Client: How does a nanobody grip a greasy patch bordered by acidic side chains? That is the problem on my target, a polymerase nucleotidyl transferase domain-containing protein from Candidatus Marsarchaeota.

Target: MGRAKSALLSQKLMLEGAVRFVEKAREKMNIVDVYVFGSRARGDYKDISDIDLVVVARGVDKLSVIERMEALCHIKEPNVEYIVVSEDEWNNPTLGLSKIKEEARRLEELVASLS

Starting nanobody: EVQLLESGGGEVQPGGSLRLSCAASGFTIENSWVSWYRQAPGKQREWVSTIAYFDYTTYAESVKGRFTISRDNAKNTLYLQMSSLRAEDTAVYYCARLTRRRSGGETPLYTVWGQGTLVTVKP

In silico complex, binder last:
Amino acid sequence: MGRAKSALLSQKLMLEGAVRFVEKAREKMNIVDVYVFGSRARGDYKDISDIDLVVVARGVDKLSVIERMEALCHIKEPNVEYIVVSEDEWNNPTLGLSKIKEEARRLEELVASLS
Amino acid sequence: EVQLLESGGGEVQPGGSLRLSCAASGFTIENSWVSWYRQAPGKQREWVSTIAYFDYTTYAESVKGRFTISRDNAKNTLYLQMSSLRAEDTAVYYCARLTRRRSGGETPLYTVWGQGTLVTVKP
């Protein structure tokens, strides 16, 4: 396979893993939406690159970032990196989250583009 | 060979300020989840603050507005600026690198700890 085919397969596999992650995460959290950021959102990923997710959730305002990560760390999708934010944090981002948001793309849209 | 070395602890009066440093080696702090934790005598270690990708920062409620986490990527060093210190902030403060362990399909949190630096806020 050429590089374009390898890159398309890599993205497909990572997006499928992200979807499985989100399906399992919905059992533990009230998820509003999920965004991809980093190289897989920008399109400059390598085949071995992780997929970076922002999980936007309700009911997490009282949880620390560590508690949020711990709620989902049982999920066996090792190539998925994630942060969990509240709707308020996502809608009113400060500092580094606004930089993430500038490049973020909805997971649903990326998955739809595979077909 | 990941190493974390904290410094800057000491005694301080209530209302005072300290800046803690954590020199990191064996990994690049810019691309890592790095945190401060603390452990008061007789208590469990508790999370204080985290800085993540793109300087996304978060804080425990008990320290919000008083503590500021930051890093200097050129020096590969994590900081905690503490102000308005209280007696209940007395603890050994630890720098930590957080990763998810990728073994057997499980991805639980894996933490590399520094040796800690003592902060004492006088009563």

Consultant: It has to cover the nonpolar surface without burying unpaired charges. All structures and outcomes here are computed predictions, not measurements. Numbering runs sequentially along each chain, not by an antibody scheme, and every swap is in the binder.

Client: Tighter or looser binding after Tyr56 to Phe?

Consultant: Looser, by prediction. In CDR2, Tyr56 rests against the target's Ile83 and Leu97. Phe lacks only the hydroxyl, yet the variant cannot be placed reliably. That suggests the hydroxyl matters, though no hydrogen bond appears to explain why.

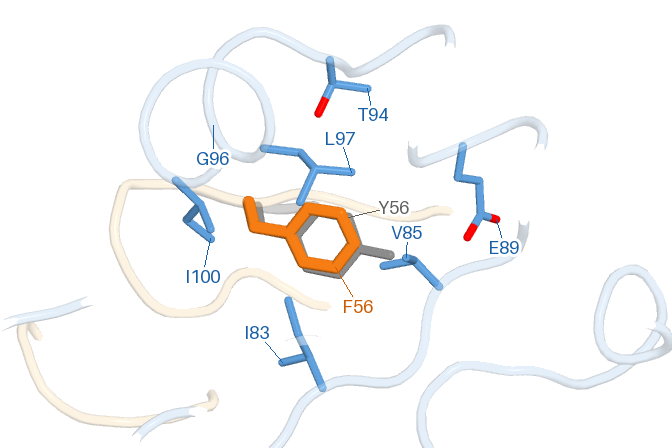
Tyr56 to Phe near target Ile83, Glu89 and Leu97, with the old side chain gray, the new one orange and target residues blue. Only one of the repeated predictions is pictured each time, with dashes for its possible hydrogen bonds; the text counts only contacts that most of the models share.

Client: Does Tyr56 to Leu leave binding unchanged?

Consultant: No, predicted binding goes down, and no dependable pose emerges. Leu is hydrophobic too, but it may be too short to span the target's Ile83 and Leu97.

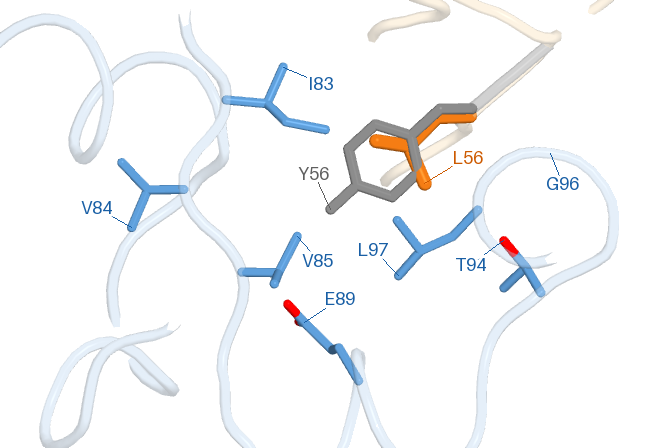
Tyr56 to Leu beside target Ile83, Val85 and Leu97.

Client: What do Tyr56 to His and Thr57 to Val together do to binding?

Consultant: They weaken it in the model, leaving the pose uncertain. His offers a smaller, more polar ring to the target's Ile83 and Leu97, while Thr57 has no steady contact to lose. I suspect His, but the two effects cannot be separated.

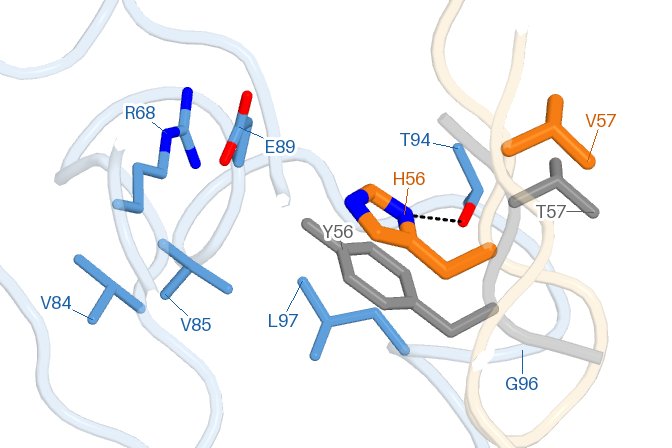
Tyr56 to His and Thr57 to Val near target Arg68, Val85 and Leu97.

Client: Tighter or looser after Ala52 to Thr?

Consultant: Far tighter, as predicted, so this variant becomes the incumbent, the design that later swaps build on. Neither residue at this CDR2 position touches the target steadily, but the binder's Phe54 gains contact with target Ile83. Perhaps the branched Thr braces the loop in a better shape.

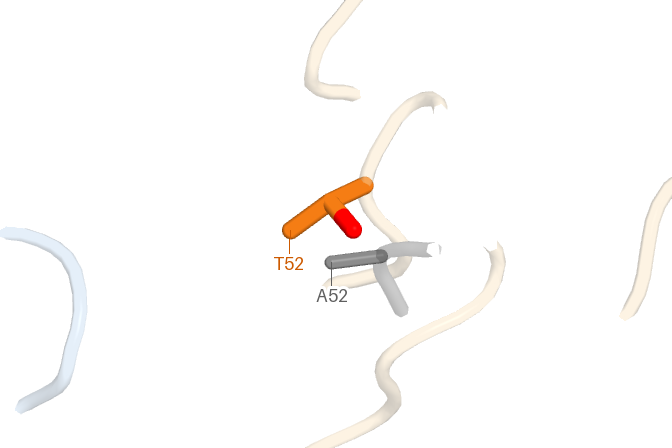
Ala52 to Thr, with no target residue near enough to draw.

Client: Does Thr107 to Leu leave binding unchanged?

Consultant: No, modelled binding drops. In the incumbent, Thr107 of CDR3 has no lasting contact, and Leu only grazes the target's Glu70 and Cys73. It probably adds greasy surface without burying much.

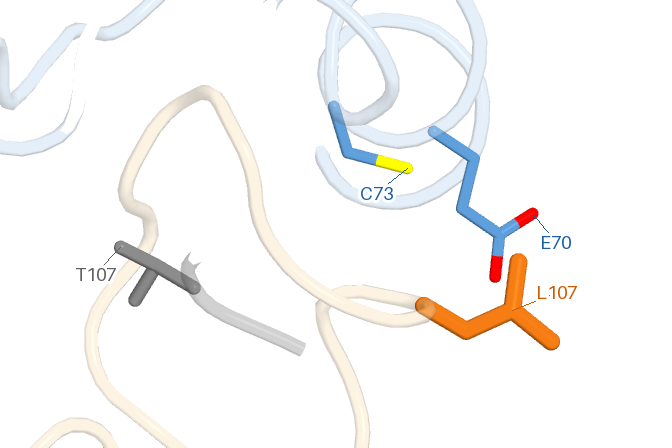
Thr107 to Leu by target Glu70 and Cys73, with the old binder laid onto the new pose.

Client: What does Phe54 to Thr do to binding?

Consultant: It greatly weakens predicted binding. This CDR2 ring lies against the target's Phe37, Ile83 and Ile100. A small polar side chain presumably cannot cover that hydrophobic cluster, and the variant finds no convincing fit.

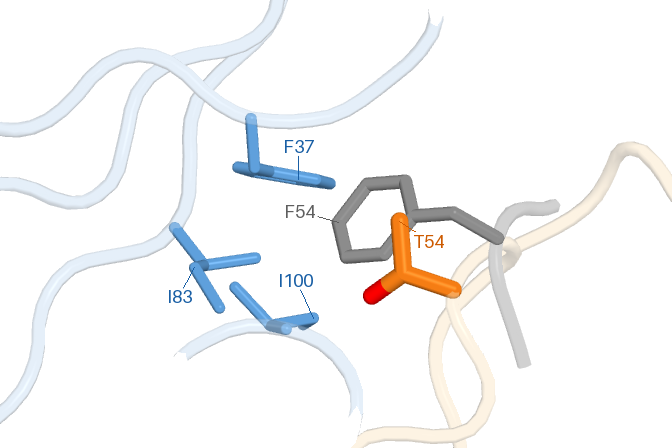
Phe54 to Thr among target Phe37, Ile83 and Ile100.

Client: Tighter or looser after Tyr56 to Met with Arg102 to Tyr?

Consultant: Much looser in the prediction, with no trustworthy pose. The pair removes both the ring on target Ile83 and Leu97 and a CDR3 salt bridge to target Glu81. Either loss could be responsible.

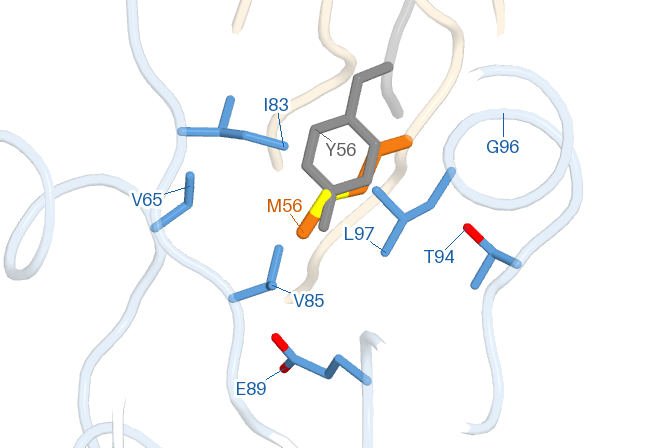
Tyr56 to Met near target Ile83, Val85 and Leu97.

Client: Does Arg100 to Ala leave binding unchanged?

Consultant: No, computed binding falls sharply. Arg100 in CDR3 forms a salt bridge with target Glu81, whereas Ala makes no steady contact. The binder's Arg102 loses its bridge to Glu81 too, so Arg100 may both pair the charge and position the loop.

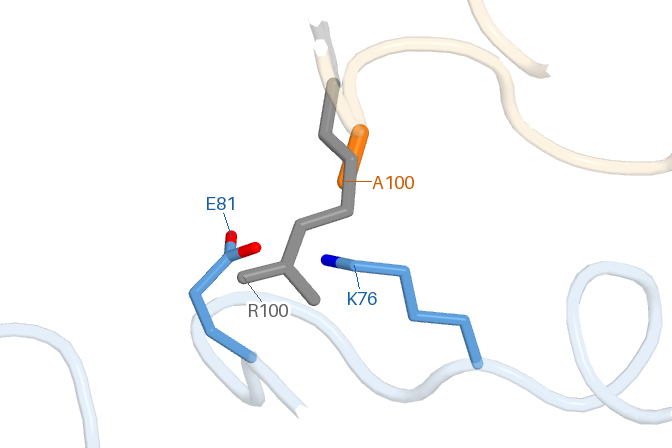
Arg100 to Ala near target Lys76 and Glu81, with the old binder laid onto the new pose.

Client: What does Thr58 to Met do to binding?

Consultant: It is predicted to weaken binding severely. Thr58 in CDR2 sits against target Val65, and with Met the pose becomes unreliable. There may be no room for a long side chain.

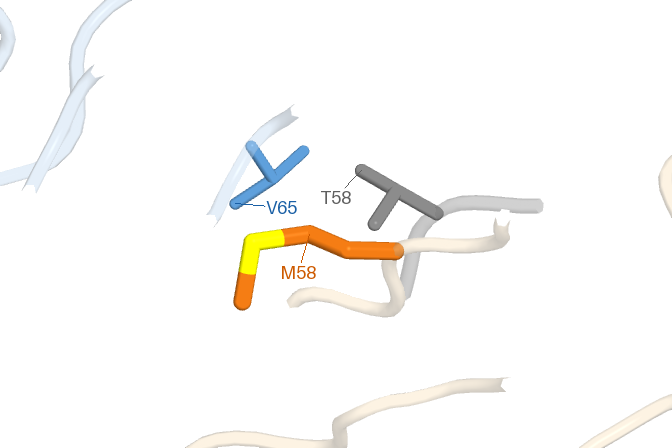
Thr58 to Met beside target Val65.

Client: Tighter or looser after Tyr56 to Leu, now with Thr52 in place?

Consultant: Looser again, in the model. This time there is a pose to read: Leu keeps the target's Leu97 but loses Ile83, which fits the idea that it lacks the ring's reach.

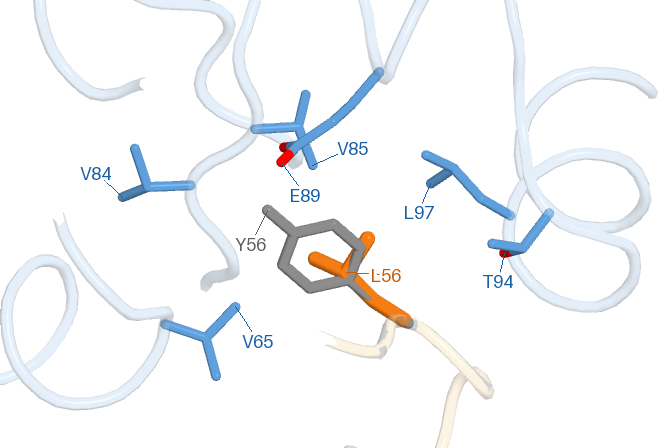
Tyr56 to Leu near target Val85 and Leu97, with the old binder laid onto the new pose.

Client: Does Leu109 to Arg leave binding unchanged?

Consultant: No, expected binding goes far down. Leu109 in CDR3 nestles against the target's Met69 and Glu70. Arg could in principle pair with that glutamate, but it holds no contact. The binder's Pro108 picks up Glu70, while its Arg102 loses the bridge to Glu81, hinting that the loop shifts.

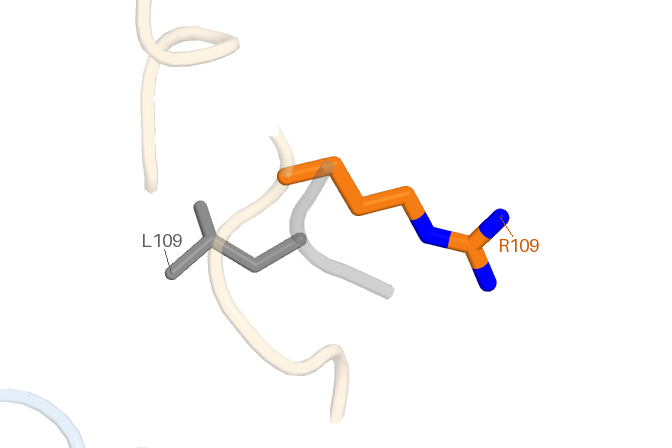
Leu109 to Arg, with the old binder laid onto the new pose and no target residue near enough to draw.

Client: What do Phe54 to Asn and Tyr56 to Leu do to binding?

Consultant: They weaken modelled binding greatly, and no clear pose remains. Both CDR2 rings are gone from the target's Phe37, Ile83, Leu97 and Ile100. Leu56 alone costs less, so Asn54 probably adds to the damage.

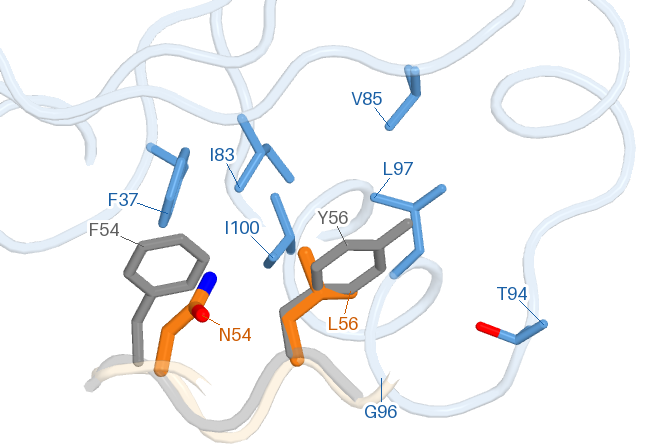
Phe54 to Asn and Tyr56 to Leu near target Phe37, Ile83, Leu97 and Ile100, with the variant laid onto the earlier design's pose.

Client: Tighter or looser after Thr57 to Ile with Pro108 to Ser?

Consultant: Tighter, by prediction, and both swaps join the incumbent. Position 57 still has no steady contact, while Ser108 brushes target Cys73 where Pro had no regular partner. The binder's Arg100 gains target Tyr82, and its Arg102 gains target Pro78. Ser might relax CDR3, or Ile might stabilize CDR2, but neither can be credited alone.

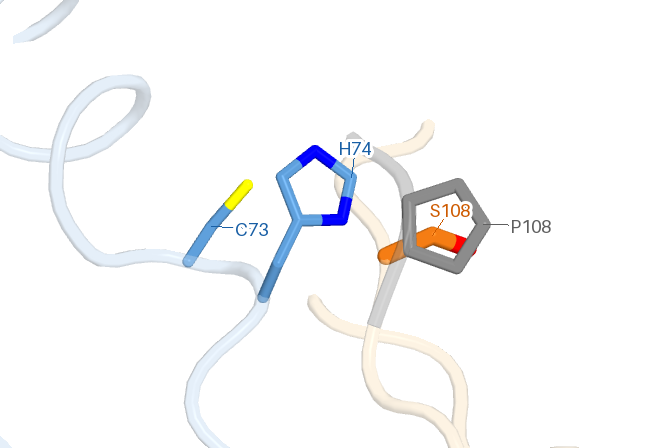
Pro108 to Ser beside target Cys73 and His74.

Client: Does Tyr56 to Asn leave binding unchanged?

Consultant: No, predicted binding drops steeply, and the placement is uncertain. A short amide seems a poor replacement for a ring lying across the target's Ile83 and Leu97.

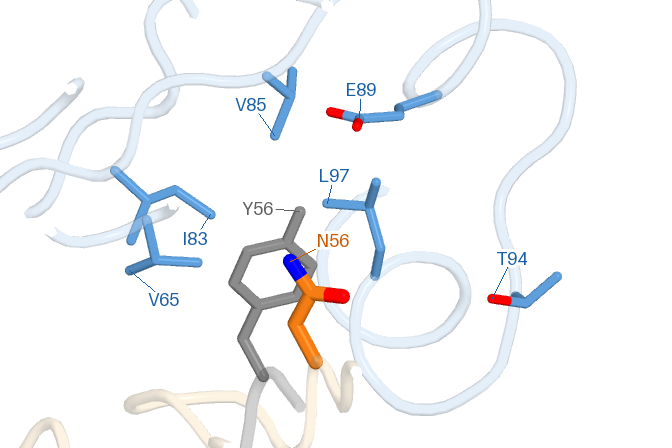
Tyr56 to Asn near target Ile83, Val85 and Leu97.

Client: What does Trp33 to Val do to binding?

Consultant: It weakens computed binding by a wide margin. Trp33 in CDR1 covers the target's Val65, Ile66, Met69 and Ile83, linking a helix to a strand. Val is probably too small for that, and it yields no settled pose.

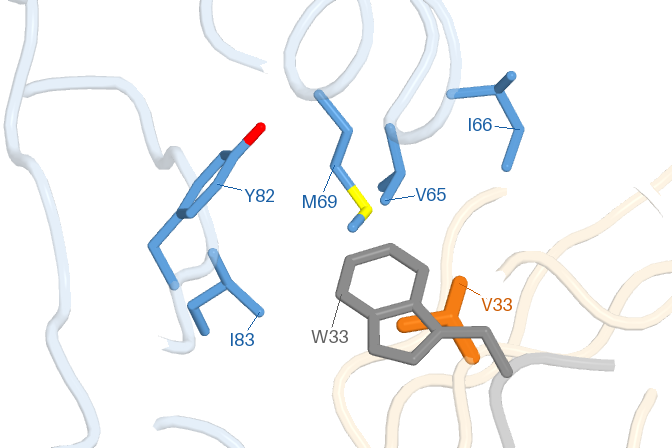
Trp33 to Val among target Val65, Ile66, Met69 and Ile83.

Client: Tighter or looser after Thr50 to Ile?

Consultant: Looser, in the prediction. Thr50 in CDR2 presses on target Val65, whereas Ile only skims Val65 and Ile66. The binder's Trp33 also loses target Ile66, and its Arg100 loses target Met69, so the extra bulk may displace other contacts.

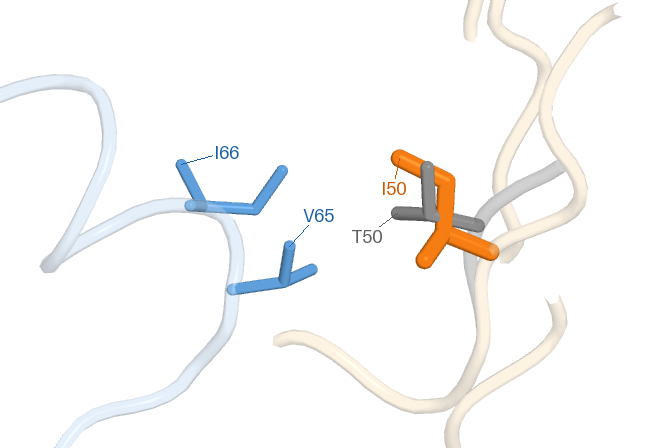
Thr50 to Ile beside target Val65 and Ile66.

Client: Does Leu98 to His leave binding unchanged?

Consultant: No, predicted binding goes up, and His98 enters the incumbent. This CDR3 position keeps target Ile66 but gives up Met69, and the binder's Leu109 loses target Met69 and Cys73. Meanwhile its Tyr56 gains target Val85, and its Arg100 gains Cys73. The interface may settle differently, but these mixed changes do not clearly explain the gain.

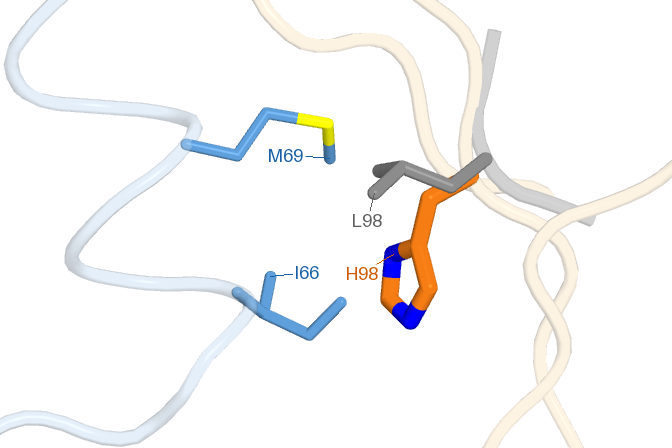
Leu98 to His beside target Ile66 and Met69.

Client: What do Trp33 to Met and His98 to Tyr do to binding?

Consultant: They weaken it greatly in the model. Met33 keeps the target's Ile66 and Met69 but misses Val65 and Ile83, while Tyr98 stays on Ile66. The binder's Phe54 also loses Ile83, and its Arg100 loses Cys73. Losing the broad indole is a plausible cause, though Tyr98 may contribute.

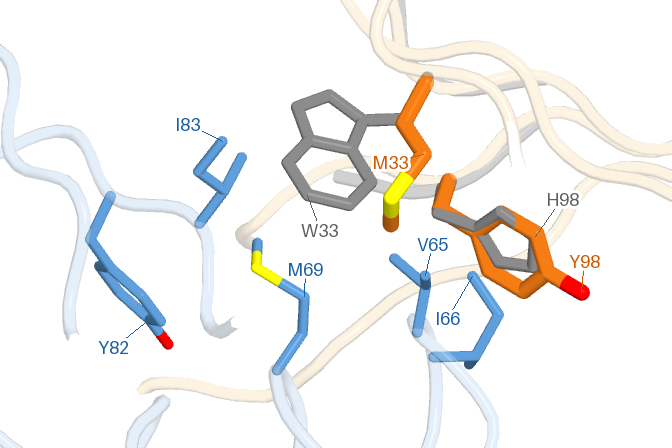
Trp33 to Met and His98 to Tyr among target Val65, Ile66, Met69 and Ile83.

Client: Which design comes out best overall?

Consultant: The one carrying Ala52 to Thr, Thr57 to Ile, Leu98 to His and Pro108 to Ser. It is predicted to bind far better than the start, with a confidently modelled interface.

Its sequence: EVQLLESGGGEVQPGGSLRLSCAASGFTIENSWVSWYRQAPGKQREWVSTITYFDYITYAESVKGRFTISRDNAKNTLYLQMSSLRAEDTAVYYCARHTRRRSGGETSLYTVWGQGTLVTVKP

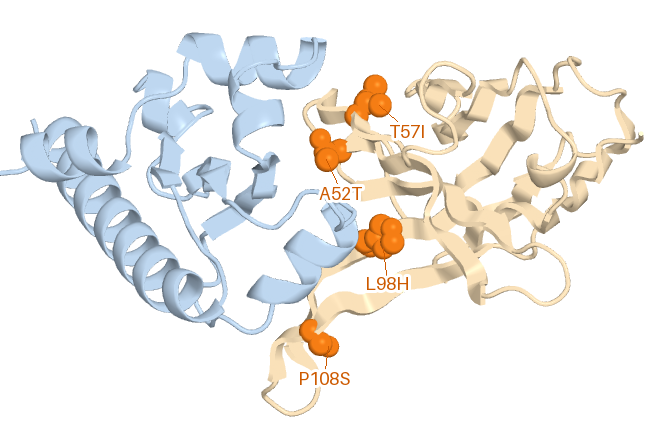
The whole final complex, with the target pale blue, the binder pale orange and side chains that differ from the start as orange spheres.

Client: So what does this target want from a binder?

Consultant: The predictions favor broad aromatic side chains over the target's hydrophobic patch: Trp33 on its Val65, Ile66, Met69 and Ile83, Phe54 on its Phe37, Ile83 and Ile100, and Tyr56 on its Ile83, Val85 and Leu97. At the acidic border they favor Arg100, which pairs with target Glu81 and hydrogen-bonds to the backbone of target Val80. The binder's Tyr53 also hydrogen-bonds to target Asp52, though no variant tests it.

Around those anchors, they favor a binder with compact Thr at 50 and 58, His at 98, Leu at 109, Ile57 and Ser108 as a pair, and Thr at 52, which helps without a steady contact of its own. They argue against shrinking the rings at 33, 54 or 56, dropping Tyr56's hydroxyl, trimming Arg100, adding hydrophobic bulk at 50, 58 or 107, and putting a positive charge at 109.